Biochemist: The target is a PepSY domain-containing protein from Alphaproteobacteria, possibly just one domain of it, and the binder is a nanobody.

The target sequence: MKTPLIIATLIATFAPAAAFATDDCPSVPRDQWLSVAAITAKAEKLGYKVRKVEVDDGCLEAYATDKAGKRVEIYFHPGTGNVVKVKADD

The starting nanobody: QVQLVESGGGLVQAGGSLRLSCAASGITFRLVILAWYRQDPGKQRALVARIELFGSTEYDDSVKGRFTISRDNAKNTVHLQMNSLKPEDTAVYYCNAFDLSNERDYWGQGTQVTVSS

Predicted complex (target, then binder):
């Protein structure tokens, strides 16, 4: 008579890397999206003058100019409002 | 961990040149606005030069025509070419990176520039 040793297996949960946040916007349900006004305000706080905000491939895309007047396209994650990509608007 | 490491400071005679370099690691360099600031004793840091993501630049009036900021996205570096140096340019110079993806500023430890007459 003896009880065998019970080895408790610790199940390590891992958080997936947010690798997709560096390339593209994820599929975010539209009811979780930030407003155009919120994205405009955020871009302006960052020092850009916004002309227009559009939906593009699951991102909120701001057409804007930097302080020197160079045209850029700023891609925002629609759920968090984080900048994920910036392109020169040639 | 984000690190900004300045180099290229030192002692130089008036009229001389220095090239400051800043190597960045642990950031998404393509999404950072880069700058050089200076600090005089007892004063707040002041902007010297800034460079945007696609090369647009801004300079303090006192350095226009003498200083040039540049970035090398392949090497994750920003530089300040300092020509026609004056004793008034003596300060600690700081590399700054503003990361658009998280709205955080990152700072180097500073490099001393001393211009003697």
């Amino acid at each position: 008579m003896k009880t065998p040793l019970i080895i408790a297996t610790l199940i390590a949960t891992f958080a997936p890397a947010a690798a997709f946040a560096t390339d593209d916007c994820p599929s975010v349900p539209r009811d979780q999206w930030l407003s155009v006004a919120a994205i405009t305000a955020k871009a302006e706080k960052l020092g850009y003058k916004v002309r227009k905000v559009e939906v593009d491939d699951g991102c909120l895309e701001a057409y804007a100019t930097d302080k020197a007047g160079k045209r850029v396209e700023i891609y925002f994650h629609p759920g968090t409002g984080n900048v994920v990509k910036v392109k020169a608007d040639d | 961990q984000v690190q900004l490491v300045e180099s290229g400071g030192g002692l130089v005679q008036a009229g001389g040149s220095l090239r400051l370099s800043c190597a960045a690691s642990g950031i998404t360099f393509r999404l950072v606005i880069l700058a050089w600031y200076r600090q005089d004793p007892g004063k707040q840091r002041a902007l010297v030069a800034r460079i945007e993501l696609f090369g647009s630049t801004e300079y303090d009036d006192s350095v226009k025509g003498r200083f040039t900021i540049s970035r090398d996205n392949a090497k994750n570096t920003v530089h300040l070419q300092m020509n026609s140096l004056k004793p008034e340019d003596t300060a600690v110079y700081y590399c700054n990176a503003f990361d658009l993806s998280n709205e955080r500023d990152y700072w180097g430890q500073g490099t001393q520039v001393t211009v003697s007459s």

Where is the site?

Structural biologist: It spans the target's helical Lys42 and Leu46, strand residues Asp66, Lys70, Val72 and Val84 through Ala88, and nearby loops. Nanobody numbering here is sequential along the chain. All structures and binding effects are model predictions, not experimental findings.

Biochemist: Each round builds on the best design so far, the parent sequence. How does R30S/E52G compare with the start?

Structural biologist: It probably underperforms by a wide margin. In the parent, CDR1 Arg30 grazes the target's Val84, and CDR2 Glu52 packs against the target's Asp66 despite their shared charge. The variant has no reliable placement, and I can't separate the two substitutions.

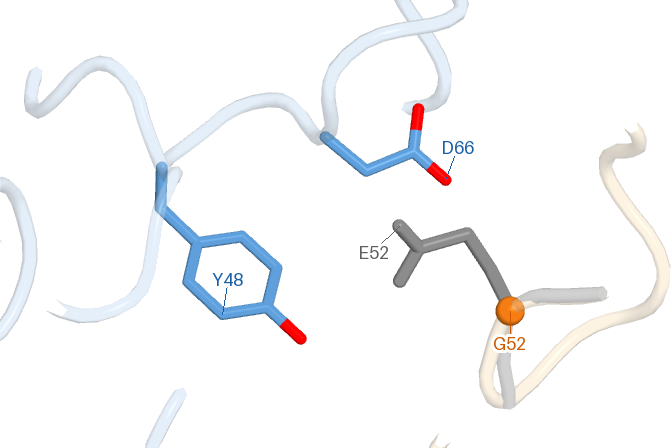
E52G near target Tyr48 and Asp66, overlaid on the parent's pose, with the old side chain gray, the new orange and target residues blue. These views use one predicted model apiece and draw its polar contacts as dashes; the discussion ignores those that don't recur across predictions.

Biochemist: Is D99L better, worse or the same?

Structural biologist: Better, by prediction, so it joins the parent sequence. Neither aspartate nor leucine at this CDR3 position keeps a steady hold on the target, so contacts don't explain the gain. An effect on the loop's shape or charge is conceivable.

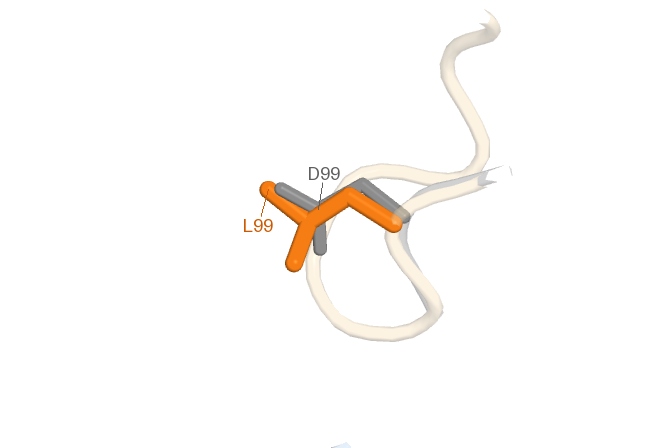
D99L, with no target residue close enough to draw.

Biochemist: Would L53V improve on that parent?

Structural biologist: No, it's a predicted setback. Leu53 in CDR2 rests on the target's Val86, and the shorter valine loses that hydrophobic contact, apparently falling short in this version of the loop.

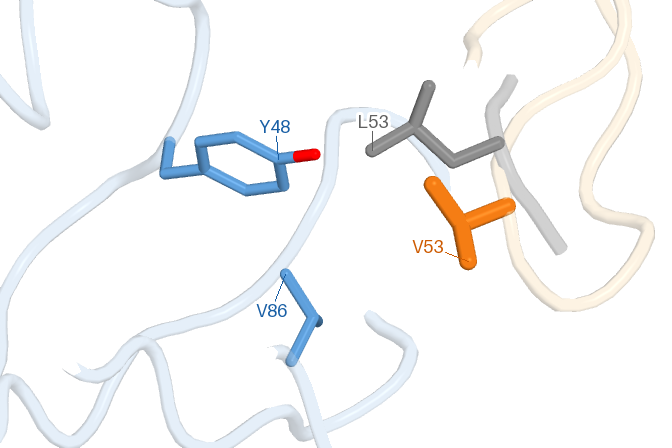
L53V with target Tyr48 and Val86.

Biochemist: Is L53V/E103A likely to harm binding?

Structural biologist: Yes, likely very harmful. Val53 again misses Val86. In CDR3, Glu103 forms a salt bridge with the target's Lys42 and packs on Leu46, whereas alanine only brushes Leu46. The binder's Leu31 gains contact with Val83, but the result is poorer than L53V alone, suggesting that the glutamate's charge and reach matter.

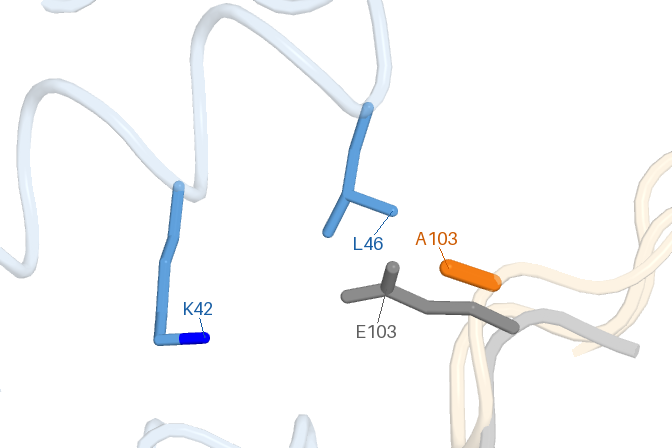
E103A with target Lys42 and Leu46.

Biochemist: T57V/E103A would impair recognition. True?

Structural biologist: True, and severely, in the prediction. CDR2 Thr57 has no stable contact, and valine just grazes the target's Ala68. The Lys42 salt bridge disappears again, as does the hydrogen bond from the binder's Ser56 to Asp66. The binder's Arg30 gains a hydrogen bond to the Val84 backbone and Leu31 meets Val83, apparently without compensating.

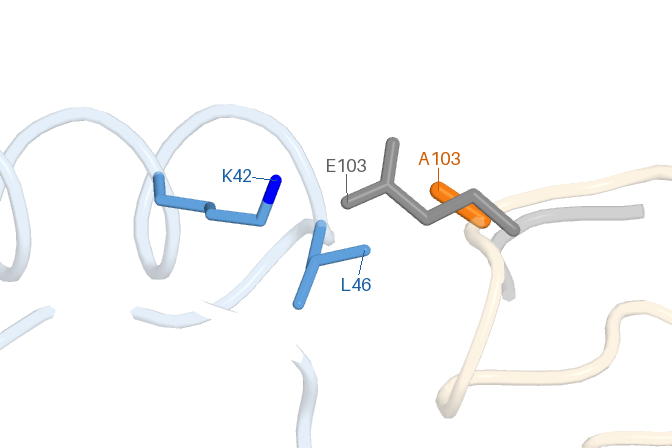
E103A beside target Lys42 and Leu46.

Biochemist: What happens with L53V/F54V?

Structural biologist: Predicted binding increases, and both substitutions are carried forward. Phe54 in CDR2 lies on the target's Val72, Val86, Lys87 and Ala88; Val54 trades Val86 for Lys70 and keeps the rest. This time Val53 does reach Val86. Elsewhere, the binder's Arg30 hydrogen-bonds to the Val84 backbone, Leu31 packs on Val84, and Glu58 meets Lys67. Since L53V alone fares worse, I infer that removing the neighboring ring lets the loop settle where a valine suffices.

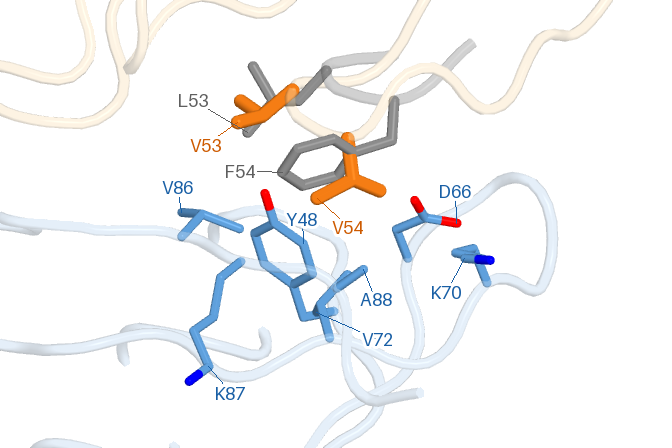
L53V/F54V with target Tyr48, Asp66, Lys70, Val72, Val86, Lys87 and Ala88.

Biochemist: How does T57V/R104K compare with this parent?

Structural biologist: It probably matches it, so the parent stays. Threonine and valine are similar in size, and both merely skim the target's Ala68. CDR3 position 104 stays positive and has no lasting contact. The binder's Glu58 slips off Lys67 at no evident cost. This also points to E103A as the likelier liability in T57V/E103A, though the parent differs.

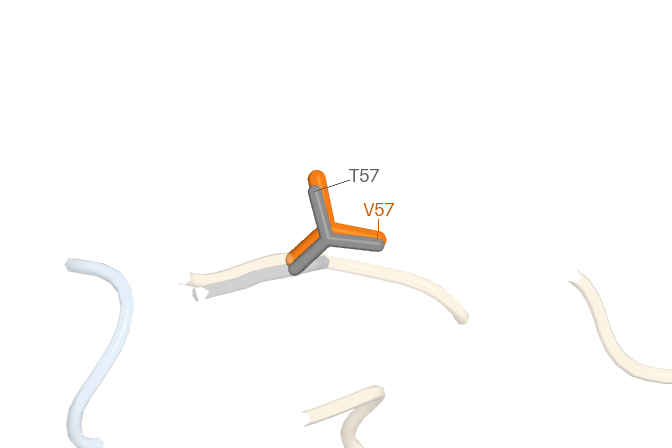
T57V, with no target residue within drawing range.

Biochemist: Is E52P better, worse or the same?

Structural biologist: Far worse, as modelled. Glu52 packs on the target's Asp66, while the proline variant can't be positioned with confidence. Proline removes the long side chain and constrains the CDR2 backbone, and either could be responsible.

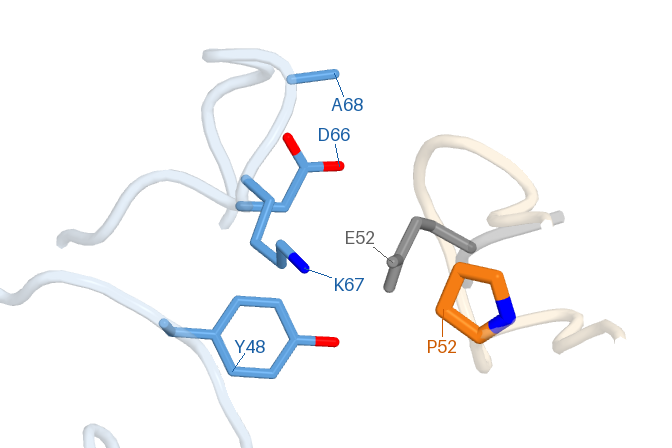
E52P with target Tyr48, Asp66, Lys67 and Ala68.

Biochemist: Would V32A/R104K be an improvement?

Structural biologist: No, it's predicted to be a lateral change, and isn't kept. Neither CDR1 position 32 nor position 104 steadily engages the target, before or after. Other contacts shuffle: the binder's Leu31 moves from Val84 to Val83, Val54 from Lys70 to Val86, Glu103 adds Lys45, and Glu58 leaves Lys67. These appear to balance out.

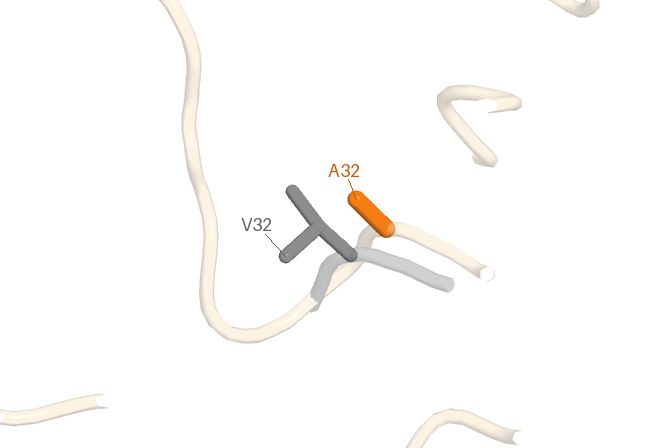
V32A, with no target residue near enough to show.

Biochemist: Is E52S likely to be harmful?

Structural biologist: Yes, the expected loss is large. Serine removes the like-charge pairing with the target's Asp66, which sounds helpful, but it hardly reaches that residue, and the binder's Glu58 loses Lys67. Whatever glutamate contributes through packing or polar chemistry seems to outweigh the repulsion.

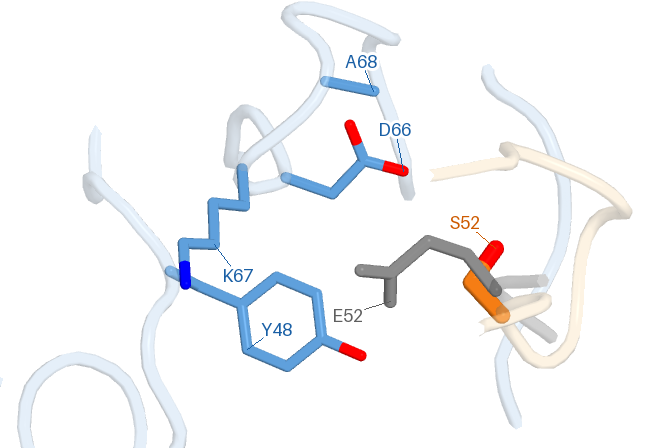
E52S with target Tyr48, Asp66, Lys67 and Ala68.

Biochemist: S56G/E58D would impair recognition. True?

Structural biologist: Not true; predicted recognition improves, and both enter the parent sequence. In CDR2, Ser56 hydrogen-bonds to the target's Asp66 and packs on Lys70, while glycine only skims Ala68 and Lys70. Glu58 lies against Lys67 and Ala68; the shorter aspartate keeps Ala68, and the binder's Arg50 now packs on Lys67. Smaller residues may let the loop fit more comfortably, but neither substitution can be credited alone.

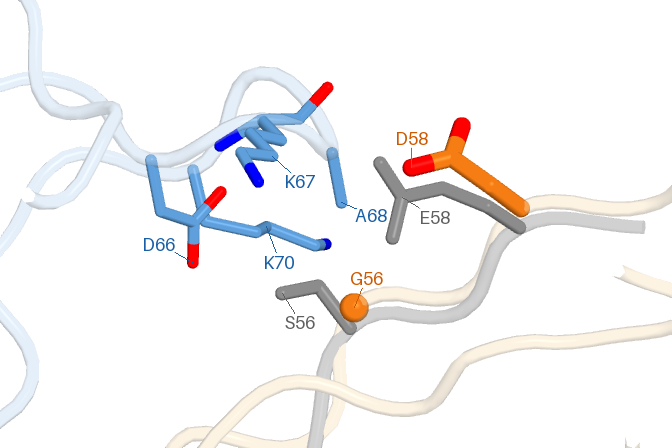
S56G/E58D with target Asp66, Lys67, Ala68 and Lys70.

Biochemist: What does R50P do to binding?

Structural biologist: Computed binding falls sharply. Arg50, at the start of CDR2, packs against the target's Lys67, and with proline no dependable complex emerges. Proline lacks both arginine's reach and a backbone NH, so it may also disturb the strand supporting the loop.

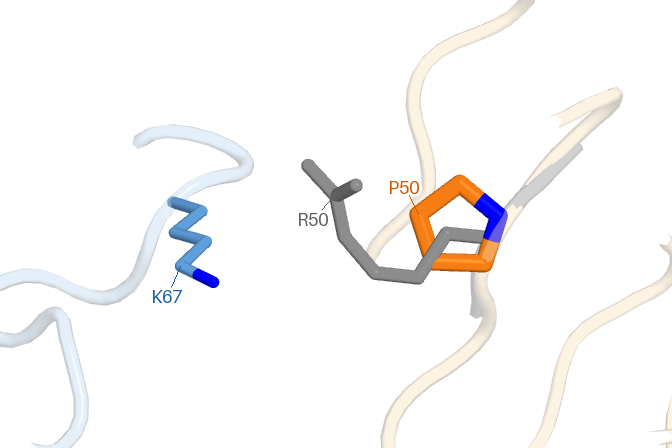
R50P near target Lys67, overlaid on the parent's pose.

Biochemist: How does R50Y/V54E compare with the parent?

Structural biologist: It probably underperforms badly, with no trustworthy binding pose. A rigid ring replaces the flexible arginine against the target's Lys67. Glutamate puts a charge where Val54 packs among Lys70, Val72, Lys87 and Ala88. The lysines might welcome it, but the nonpolar surface probably wouldn't. Either substitution could account for the drop.

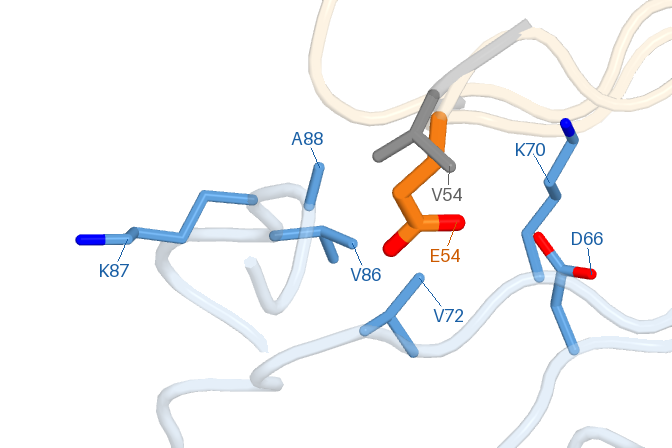
V54E overlaid on the parent's pose, with target Asp66, Lys70, Val72, Val86, Lys87 and Ala88.

Biochemist: Is E52L/L100I better, worse or the same?

Structural biologist: Much worse, by prediction, and its placement is uncertain. Leucine offers bulk but no polar group where Glu52 meets the target's Asp66. CDR3 Leu100 packs on Leu46 and Val83, and isoleucine branches closer to the backbone, which could alter that fit. Their effects aren't separable.

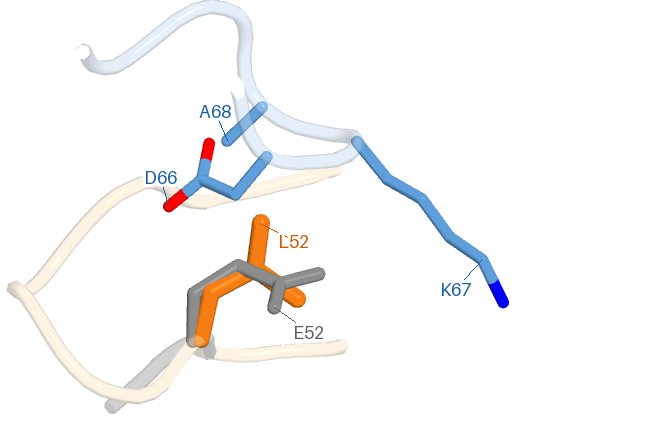
E52L overlaid on the parent's pose, with target Asp66, Lys67 and Ala68.

Biochemist: Would E52D/F98G improve on the parent?

Structural biologist: No, it's a major predicted setback, without a convincing pose. Aspartate keeps the negative charge that sits by the target's Asp66 but shortens the side chain. Glycine removes the CDR3 Phe98 ring that covers Leu46. Both could plausibly cost packing.

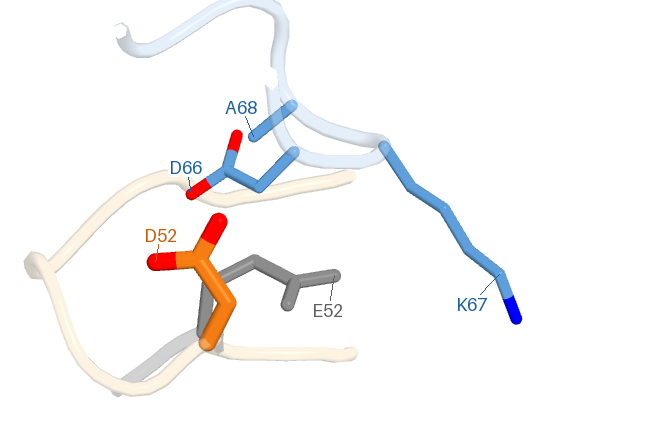
E52D overlaid on the parent's pose, with target Asp66, Lys67 and Ala68.

Biochemist: Is E52D/S101H likely to be harmful?

Structural biologist: Yes, likely very harmful, and again no pose is reliable. CDR3 Ser101 lightly touches the target's Asn82 and Val83, where histidine might be crowded. E52D, beside Asp66, is shared with the previous round, so I suspect that charge alone can't stand in for glutamate, though aspartate never appears here by itself.

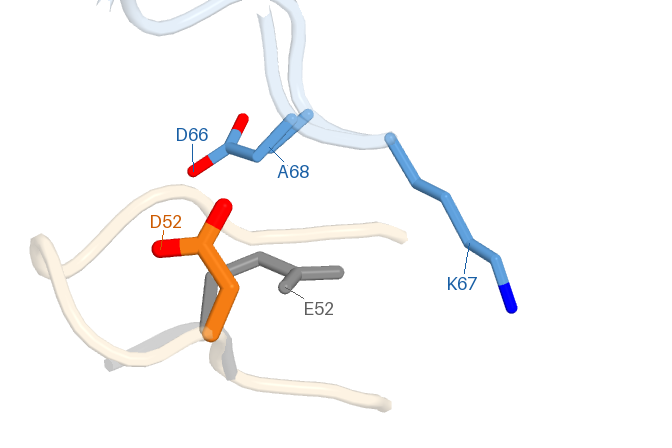
E52D near target Asp66, Lys67 and Ala68, laid onto the parent's pose.

Biochemist: Which design comes out best overall?

Structural biologist: The one carrying L53V/F54V/S56G/E58D/D99L. It is predicted to bind far better than the start, with a confidently modelled interface.

Its sequence: QVQLVESGGGLVQAGGSLRLSCAASGITFRLVILAWYRQDPGKQRALVARIEVVGGTDYDDSVKGRFTISRDNAKNTVHLQMNSLKPEDTAVYYCNAFLLSNERDYWGQGTQVTVSS

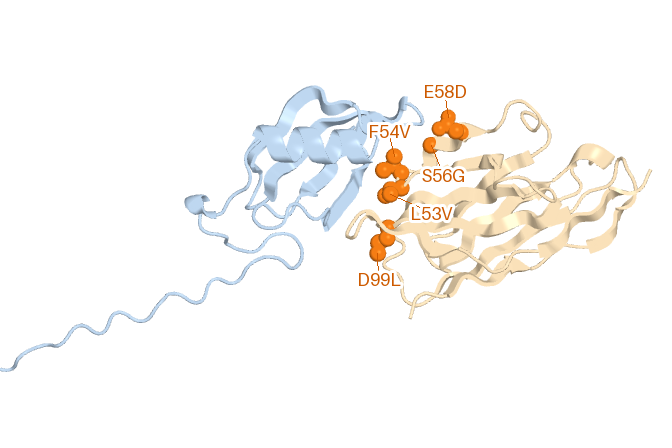
The whole final complex, with the target pale blue, the binder pale orange and side chains that differ from the start as orange spheres.

Biochemist: So what does this target want from a binder?

Structural biologist: The predictions favor compact hydrophobic side chains at binder positions 53 and 54, introduced together, against the target's Val86 and the patch around Val72 and Ala88. They favor keeping Glu52 beside Asp66, Arg50 against Lys67, and Glu103 paired with Lys42. The best design also covers Leu46 with Phe98 and Leu100, and holds the Val84 strand with Arg30 and Leu31, though those roles aren't tested singly. Gly56 with Asp58 is favored as a pair, as is Leu99 without steady contact, while positions 32, 57 and 104 tolerate the modest substitutions tried.

They disfavor proline at 50 or 52, alanine at 103, and shortening Leu53 while Phe54 remains. Above all, avoid replacing Glu52 just because it faces a like charge: every variant that changes it is predicted to bind far worse.